Mutating a minibinder against a Photorhabdus antitoxin domain

The target is an antitoxin Xre/MbcA/ParS-like toxin-binding domain-containing protein from Photorhabdus.

Target sequence: MYHFDKYKERNVACRENAGFVLSAEESERVTRLIRVFDAAVQLFGGNKNEAWTWLKSPVKGVGGVTPMSLIATESGALEVLDLIGRLEHGVFS

Starting minibinder: LNALDRFHIALESLIMDMSILREDLPNLSKEEVDRRVDGLVRRALYWQSKATTPEQKEVAEEAYELLKAFVDRVMAKVEEREAAAQ

Backbone model:
């Protein structure tokens, strides 16, 4: 309980000197997830709940891991985007 | 995606990175853990500062409370590890 308050105080003071900005790495993680989620929502016809469920579920198309776990890296996120593209455009026609 | 969806995405991104830190914990030094935690806390505070609607504030508050509990547990484990090594 007490550890968080120390980090909070340190970061509030830091941000007031430098402004409220995310680092490039922090921003990239959020942006990466936004891109993948947007693509997954499109895959499921606009159904956000199905997209979230899919992202958190093991998927054979990426070797039985969750797509969410792959988004931790840029290369994993690209793999997920590629899979979504294949599911949307190629495999079912 | 609407603005509320982006707050939910930020929450999920934070949860993902907390899980990664938990898995990495045995292999990280105290200094590396401190840096990772510092970044997570900064992200949570950032999203709180951006919340304007009640729904956005609720999501940002959920992220904040999850992280608070997580940081306390992780840093307690690090302190136990450091104490046992002495």
């Amino acid at each position: 309980m007490y550890h968080f308050d120390k980090y909070k105080e340190r970061n509030v003071a830091c941000r007031e000197n430098a402004g409220f900005v995310l680092s490039a790495e922090e921003s990239e993680r959020v942006t990466r997830l936004i891109r993948v989620f947007d693509a997954a929502v499109q895959l499921f016809g606009g159904n956000k709940n199905e997209a979230w469920t899919w992202l958190k579920s093991p998927v054979k198309g990426v070797g039985g891991v969750t797509p969410m776990s792959l988004i931790a890296t840029e290369s994993g996120a690209l793999e997920v985007l590629d899979l979504i593209g294949r599911l949307e455009h190629g495999v079912f026609s | 995606l609407n603005a509320l969806d982006r707050f939910h995405i930020a929450l999920e991104s934070l949860i993902m990175d907390m899980s990664i830190l938990r898995e990495d914990l045995p292999n990280l030094s105290k200094e590396e853990v401190d840096r990772r935690v510092d970044g997570l806390v900064r992200r949570a505070l950032y999203w709180q500062s951006k919340a304007t609607t009640p729904e956005q504030k609720e999501v940002a508050e959920e992220a904040y409370e999850l992280l608070k509990a997580f940081v306390d547990r992780v840093m307690a484990k690090v302190e136990e590890r450091e104490a046992a090594a002495q």

None of these binders has been made or tested, and every structure and binding effect here is a prediction.

The first mutant is I9T + R42L + D72E. In the starting binder, our reference, I9 sits against the target's L33, I34 and W52, R42 hydrogen bonds to target N11, and D72 to the backbone of target M1, H3 and F4. The mutant is predicted to be deleterious. It has no reliable placement on the target, so its contacts are unknown. Threonine brings a hydroxyl to a greasy patch and leucine cannot hydrogen bond, and either could be costly.

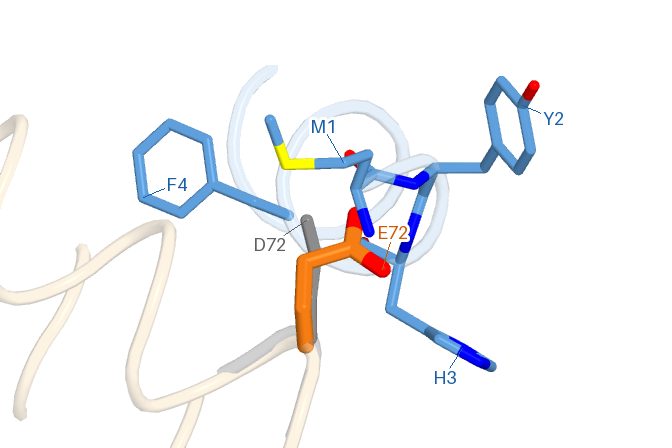
D72E beside target M1, Y2, H3 and F4, with the old side chain in gray, the new one in orange and the target's residues in blue. Only one of the repeated predictions is pictured each time, with dashes for its possible hydrogen bonds; the text counts only contacts that most of the models share.

Next is R43W + Y46N + M75E. The binder's R43 lies against target E26, Y46 covers target F20, V21 and L22, and M75 rests on target H3 and Y7. Predicted affinity is lower, and the binding mode is uncertain. Swapping Y46 for a small polar residue probably leaves a hydrophobic target loop uncovered.

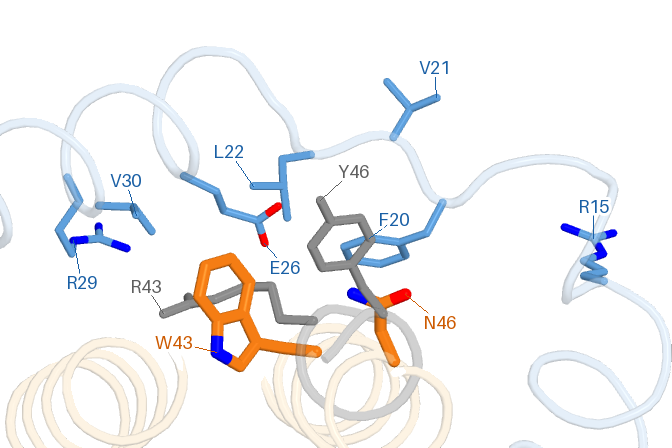
R43W and Y46N with target F20, V21, L22 and E26.

D17N + L45K + Y46S alters a salt bridge from D17 to target R29, the packing of L45 against target K8 and N11, and that same tyrosine. It comes out behind in the prediction, with no settled pose. Asparagine gives up the charge pair, lysine puts a positive charge near the target's K8, and serine has no ring, so there are several plausible causes.

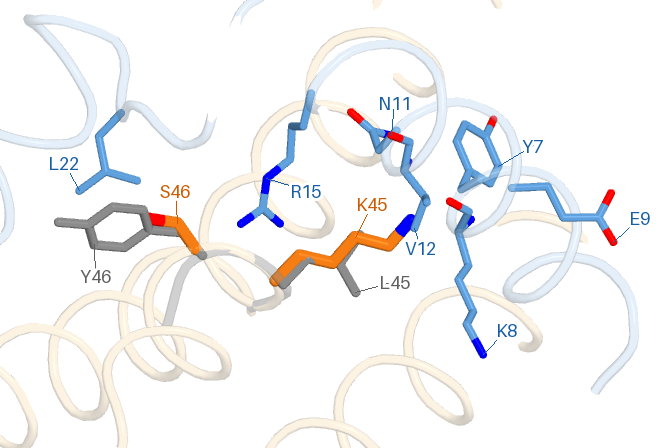
L45K and Y46S near target K8, N11, R15 and L22.

In E12Q + M16L + K68Y, the original E12 lies on target W52 and pairs with target K56. M16 touches target I71 and A72, and K68 leans on target F4. The modelled interaction gets weaker, and the complex is poorly defined. Glutamine keeps the shape of glutamate without its charge, so the missing salt bridge is one suspect.

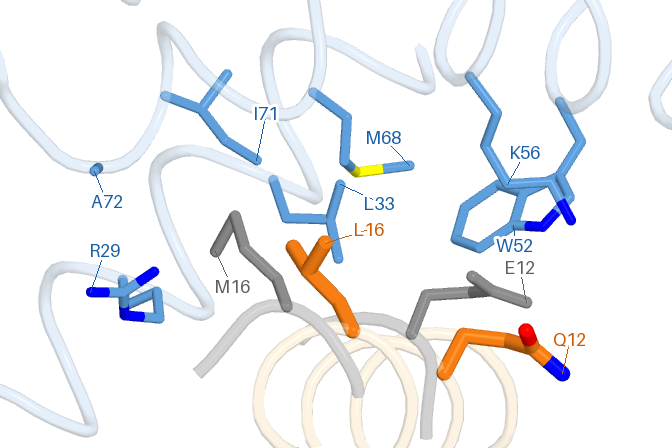
M16L and E12Q among target W52, K56, I71 and A72.

S13Q + D38H + R42N starts from a serine that only grazes target R29, V30 and L33. D38 touches target Y7, pairs with target R10 and, like R42, hydrogen bonds to target N11. This combination is predicted to be deleterious and cannot be placed with confidence. Histidine is a poor stand-in for an acid facing arginine, which may explain the loss.

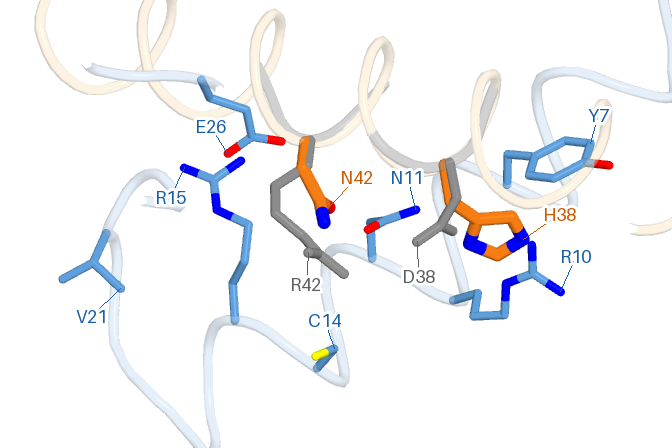
D38H and R42N near target Y7, R10 and N11.

D5M + E12K + V41D replaces the acids that pair with target K48 and K56, along with a valine tucked against target F4 and Y7. The prediction puts it behind the reference, without a dependable pose. All three look unfavorable: one salt bridge is removed, another becomes a likely repulsion, and a charge lands against aromatic rings.

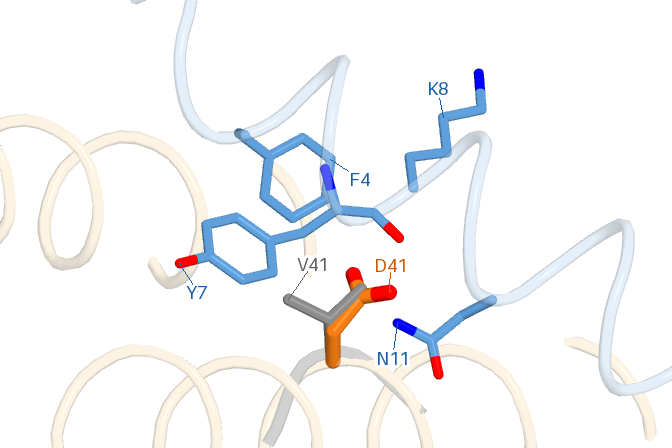
V41D with target F4, Y7, K8 and N11.

Then comes R43K + Y64I + D72Y. R43 touches target E26, Y64 rests on target F4 while hydrogen bonding to target K8, and D72 holds the target's N-terminal backbone. Predicted affinity falls, and the binder's position is unresolved. Isoleucine offers the target's K8 no polar partner, and tyrosine is unlikely to reproduce the compact hydrogen bonding of aspartate.

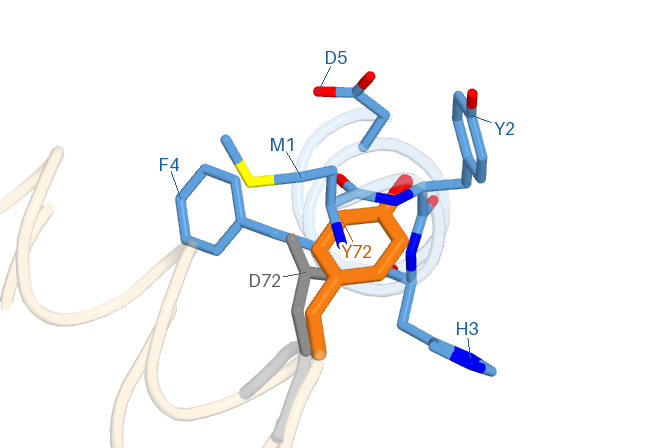
D72Y beside target M1, Y2, H3 and F4.

R6I + D17E + K68F changes an arginine that brushes target I34, the acid paired with target R29, and the lysine on target F4. The modelled interaction weakens, leaving no trustworthy pose. A ring next to the target's F4 sounds attractive, but neither mutant with an aromatic at 68 has helped. The known contacts do not show why.

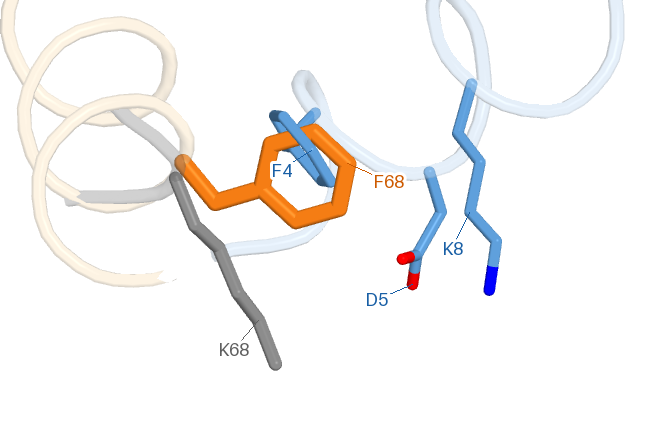
K68F near target F4, D5 and K8.

R6H + Y64I + V71L revisits R6, at the edge of target I34, and Y64, on target F4 and K8. V71 nestles among target H3, F4 and Y7. The mutant comes out behind in the prediction, its placement again unclear. Leucine may crowd the space that valine fills, and Y64I again removes a partner for the target's K8.

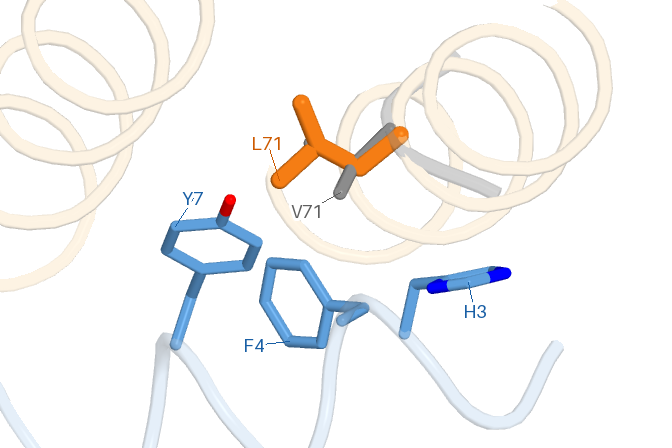
V71L among target H3, F4 and Y7.

In R42N + S49E + Y64E, the outgoing residues are R42, bonded to target N11, S49, in slight contact with target R15 and F20, and Y64, on target F4 and K8. Predicted affinity is much higher, and this mutant becomes the reference.

E64 still packs on the target's F4 and now forms a salt bridge with its K8. N42 only skims target N11, G19 and F20, and E49 lightly touches target R15. Elsewhere, binder H8 gains contact with target W52 and I20 with target R29, while D17 moves close to the like-charged target E26. L1 loses its contact with target D38, R43 its packing on target E26, and E79 its packing on target H3.

The likely gain is charge matching, since acids now face the lysine and arginine along this side of the target. No mutation is isolated, though, and R42N has also appeared in a losing mutant.

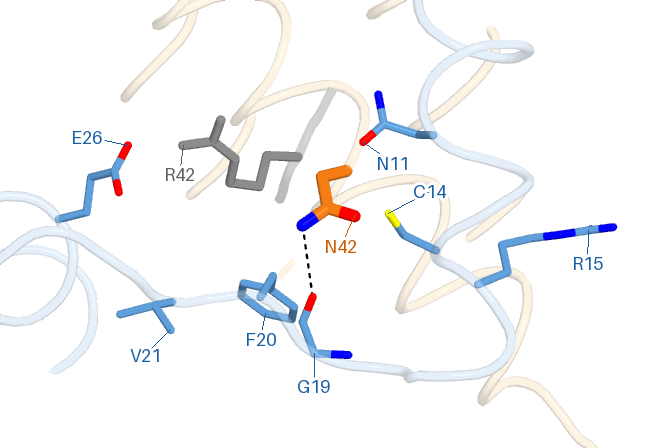
R42N with target N11, R15, G19 and F20.

R43H + L45A + A76V builds on that design. Here R43 lies on target F20 and L22 and forms a salt bridge with target E26, L45 packs against target K8 and N11, and A76 has no lasting contact. The change is predicted to be deleterious.

H43 still touches target L22 and E26, but the salt bridge is gone. A45 contacts target F20 instead of K8 and N11, and V76 just reaches target H3. Binder Y46, E49 and M75 pick up packing on target L22, F20 and Y7 respectively, while H8 leaves target W52, M16 leaves target R29 and D17 draws away from target E26. The new contacts apparently do not repay the lost charge pair and leucine packing.

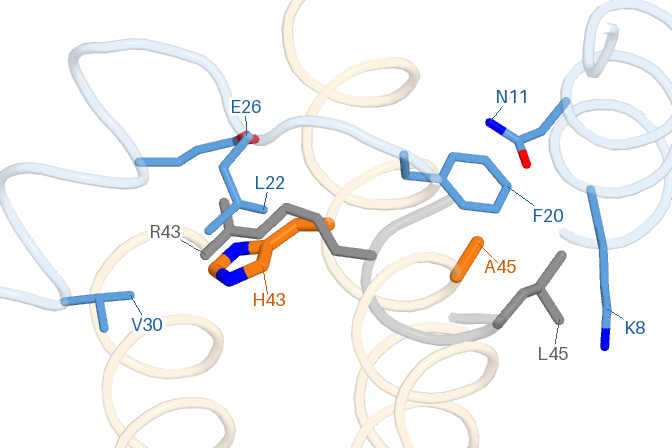
R43H and L45A with target K8, N11, F20, L22 and E26.

H8E + E12F + W47M centers on the target's W52, which both H8 and E12 touch. E12 also contacts target M68 and pairs with target K56, while W47 has only a glancing contact with target F20. The modelled interaction gets far weaker, and no clear pose emerges. Phenylalanine could pack against tryptophan, but it cannot supply the charge that the target's K56 seems to need.

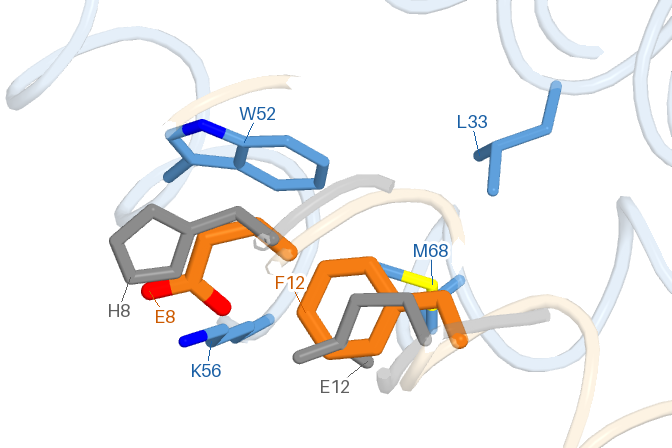
E12F and H8E around target L33, W52, K56 and M68.

With I9V + E64V + A76S, the residues at stake are I9, set among target L33, I34, F37 and W52, and E64, on target F4 and K8. A76 makes no regular contact. Predicted affinity drops sharply, and the placement is unreliable. Valine probably underfills the patch at 9, and at 64 it cannot pair with lysine.

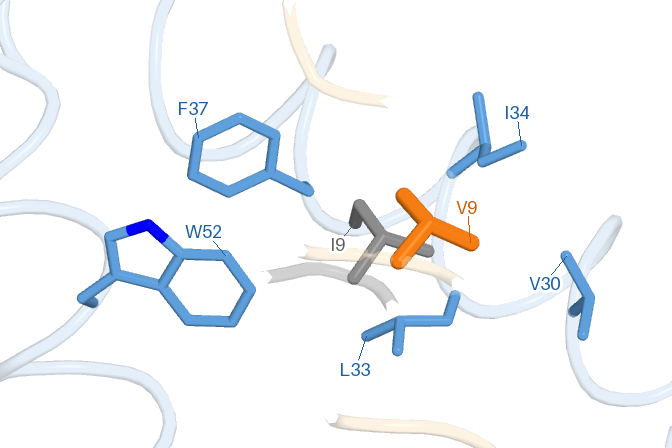
I9V among target L33, I34, F37 and W52.

L1A + D5W + K68M changes the leucine on target I34 and F37, the aspartate paired with target K48, and the lysine on target F4. It lands far behind in the prediction, with no convincing bound arrangement. Trimming L1 and removing the charge at 5 may together loosen that end of the binder's first helix.

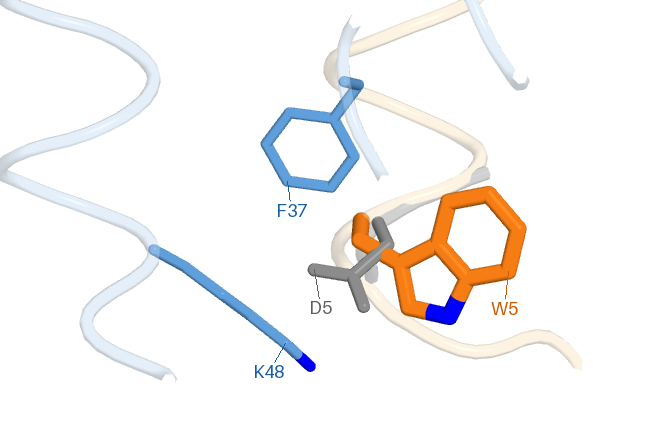
D5W next to target F37 and K48.

D17E + R22K + A76R involves one interface residue, D17, which pairs with target R29 while sitting near the acidic target E26. Neither R22 nor A76 holds a steady contact. This mutant is predicted to be beneficial and takes over as the reference.

E17 keeps both the salt bridge and the like-charged neighbor, K22 and R76 make no steady contact either, and binder D72 stops packing on target M1. These contacts do not explain the gain. Glutamate favors helices more than aspartate does, which might help, but D17E was also part of an earlier loss.

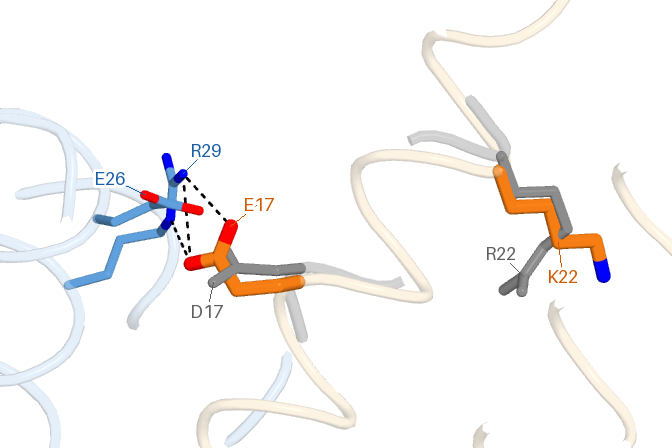
D17E and R22K, with target E26 and R29.

E12A + E17Y + E49N replaces three glutamates, which in the reference form salt bridges with target K56, R29 and R15 respectively. The result is predicted to be strongly deleterious, and the binding mode is undetermined. None of the replacements carries a charge, so the loss probably reflects abandoning those basic residues together.

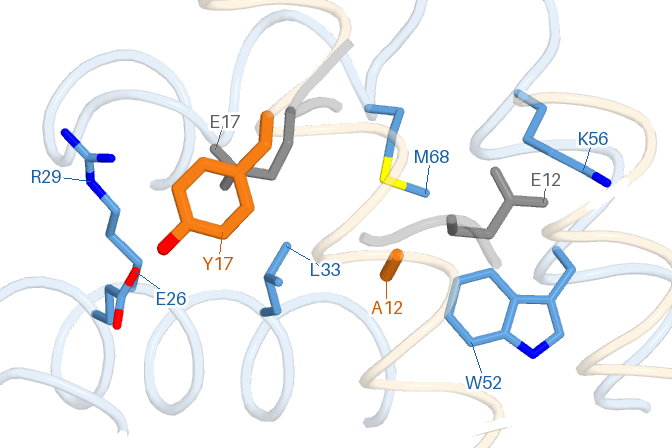
E12A and E17Y with target E26, R29, W52 and K56.

The best design overall is the starting binder with D17E + R22K + R42N + S49E + Y64E + A76R. Its modelled interface is confident, and its predicted affinity is far above that of the start.

Final sequence: LNALDRFHIALESLIMEMSILKEDLPNLSKEEVDRRVDGLVNRALYWQEKATTPEQKEVAEEAEELLKAFVDRVMRKVEEREAAAQ

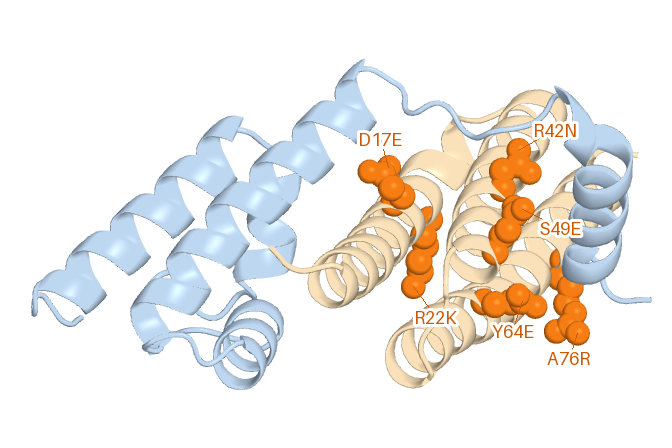
The whole final complex, with the target in pale blue, the binder in pale orange and the side chains that differ from the start as orange spheres.

Since every mutant changes several residues, the lessons for single positions are inferences. Above all, the predictions favor acids facing the target's basic residues: binder D5 with target K48, E12 with K56, E17 with R29, D34 and D38 with R10, E49 with R15, and E64 with K8. The charges run the other way at binder R43, which pairs with target E26. Short polar side chains supply hydrogen bonds, from binder N42 to target N11 and from D72 to the backbone of target H3 and F4.

The predictions also favor closely fitted nonpolar groups. On the binder's first helix and the loop before it, L1, I9 and M16 cover the surface formed by target L33, I34, F37, W52, I71 and A72. Binder V37, V41, L67, K68, V71 and M75 surround target H3, F4 and Y7, while L45 lies along target K8 and N11 and Y46 covers target F20.

What the predictions disfavor is neutralizing or reversing the paired acids, especially E12, and shrinking I9, L45 or Y46 or making them polar. A charge at 41, a nonpolar residue at 64, and replacements for K68 or D72 likewise appear only in mutants with lower predicted affinity.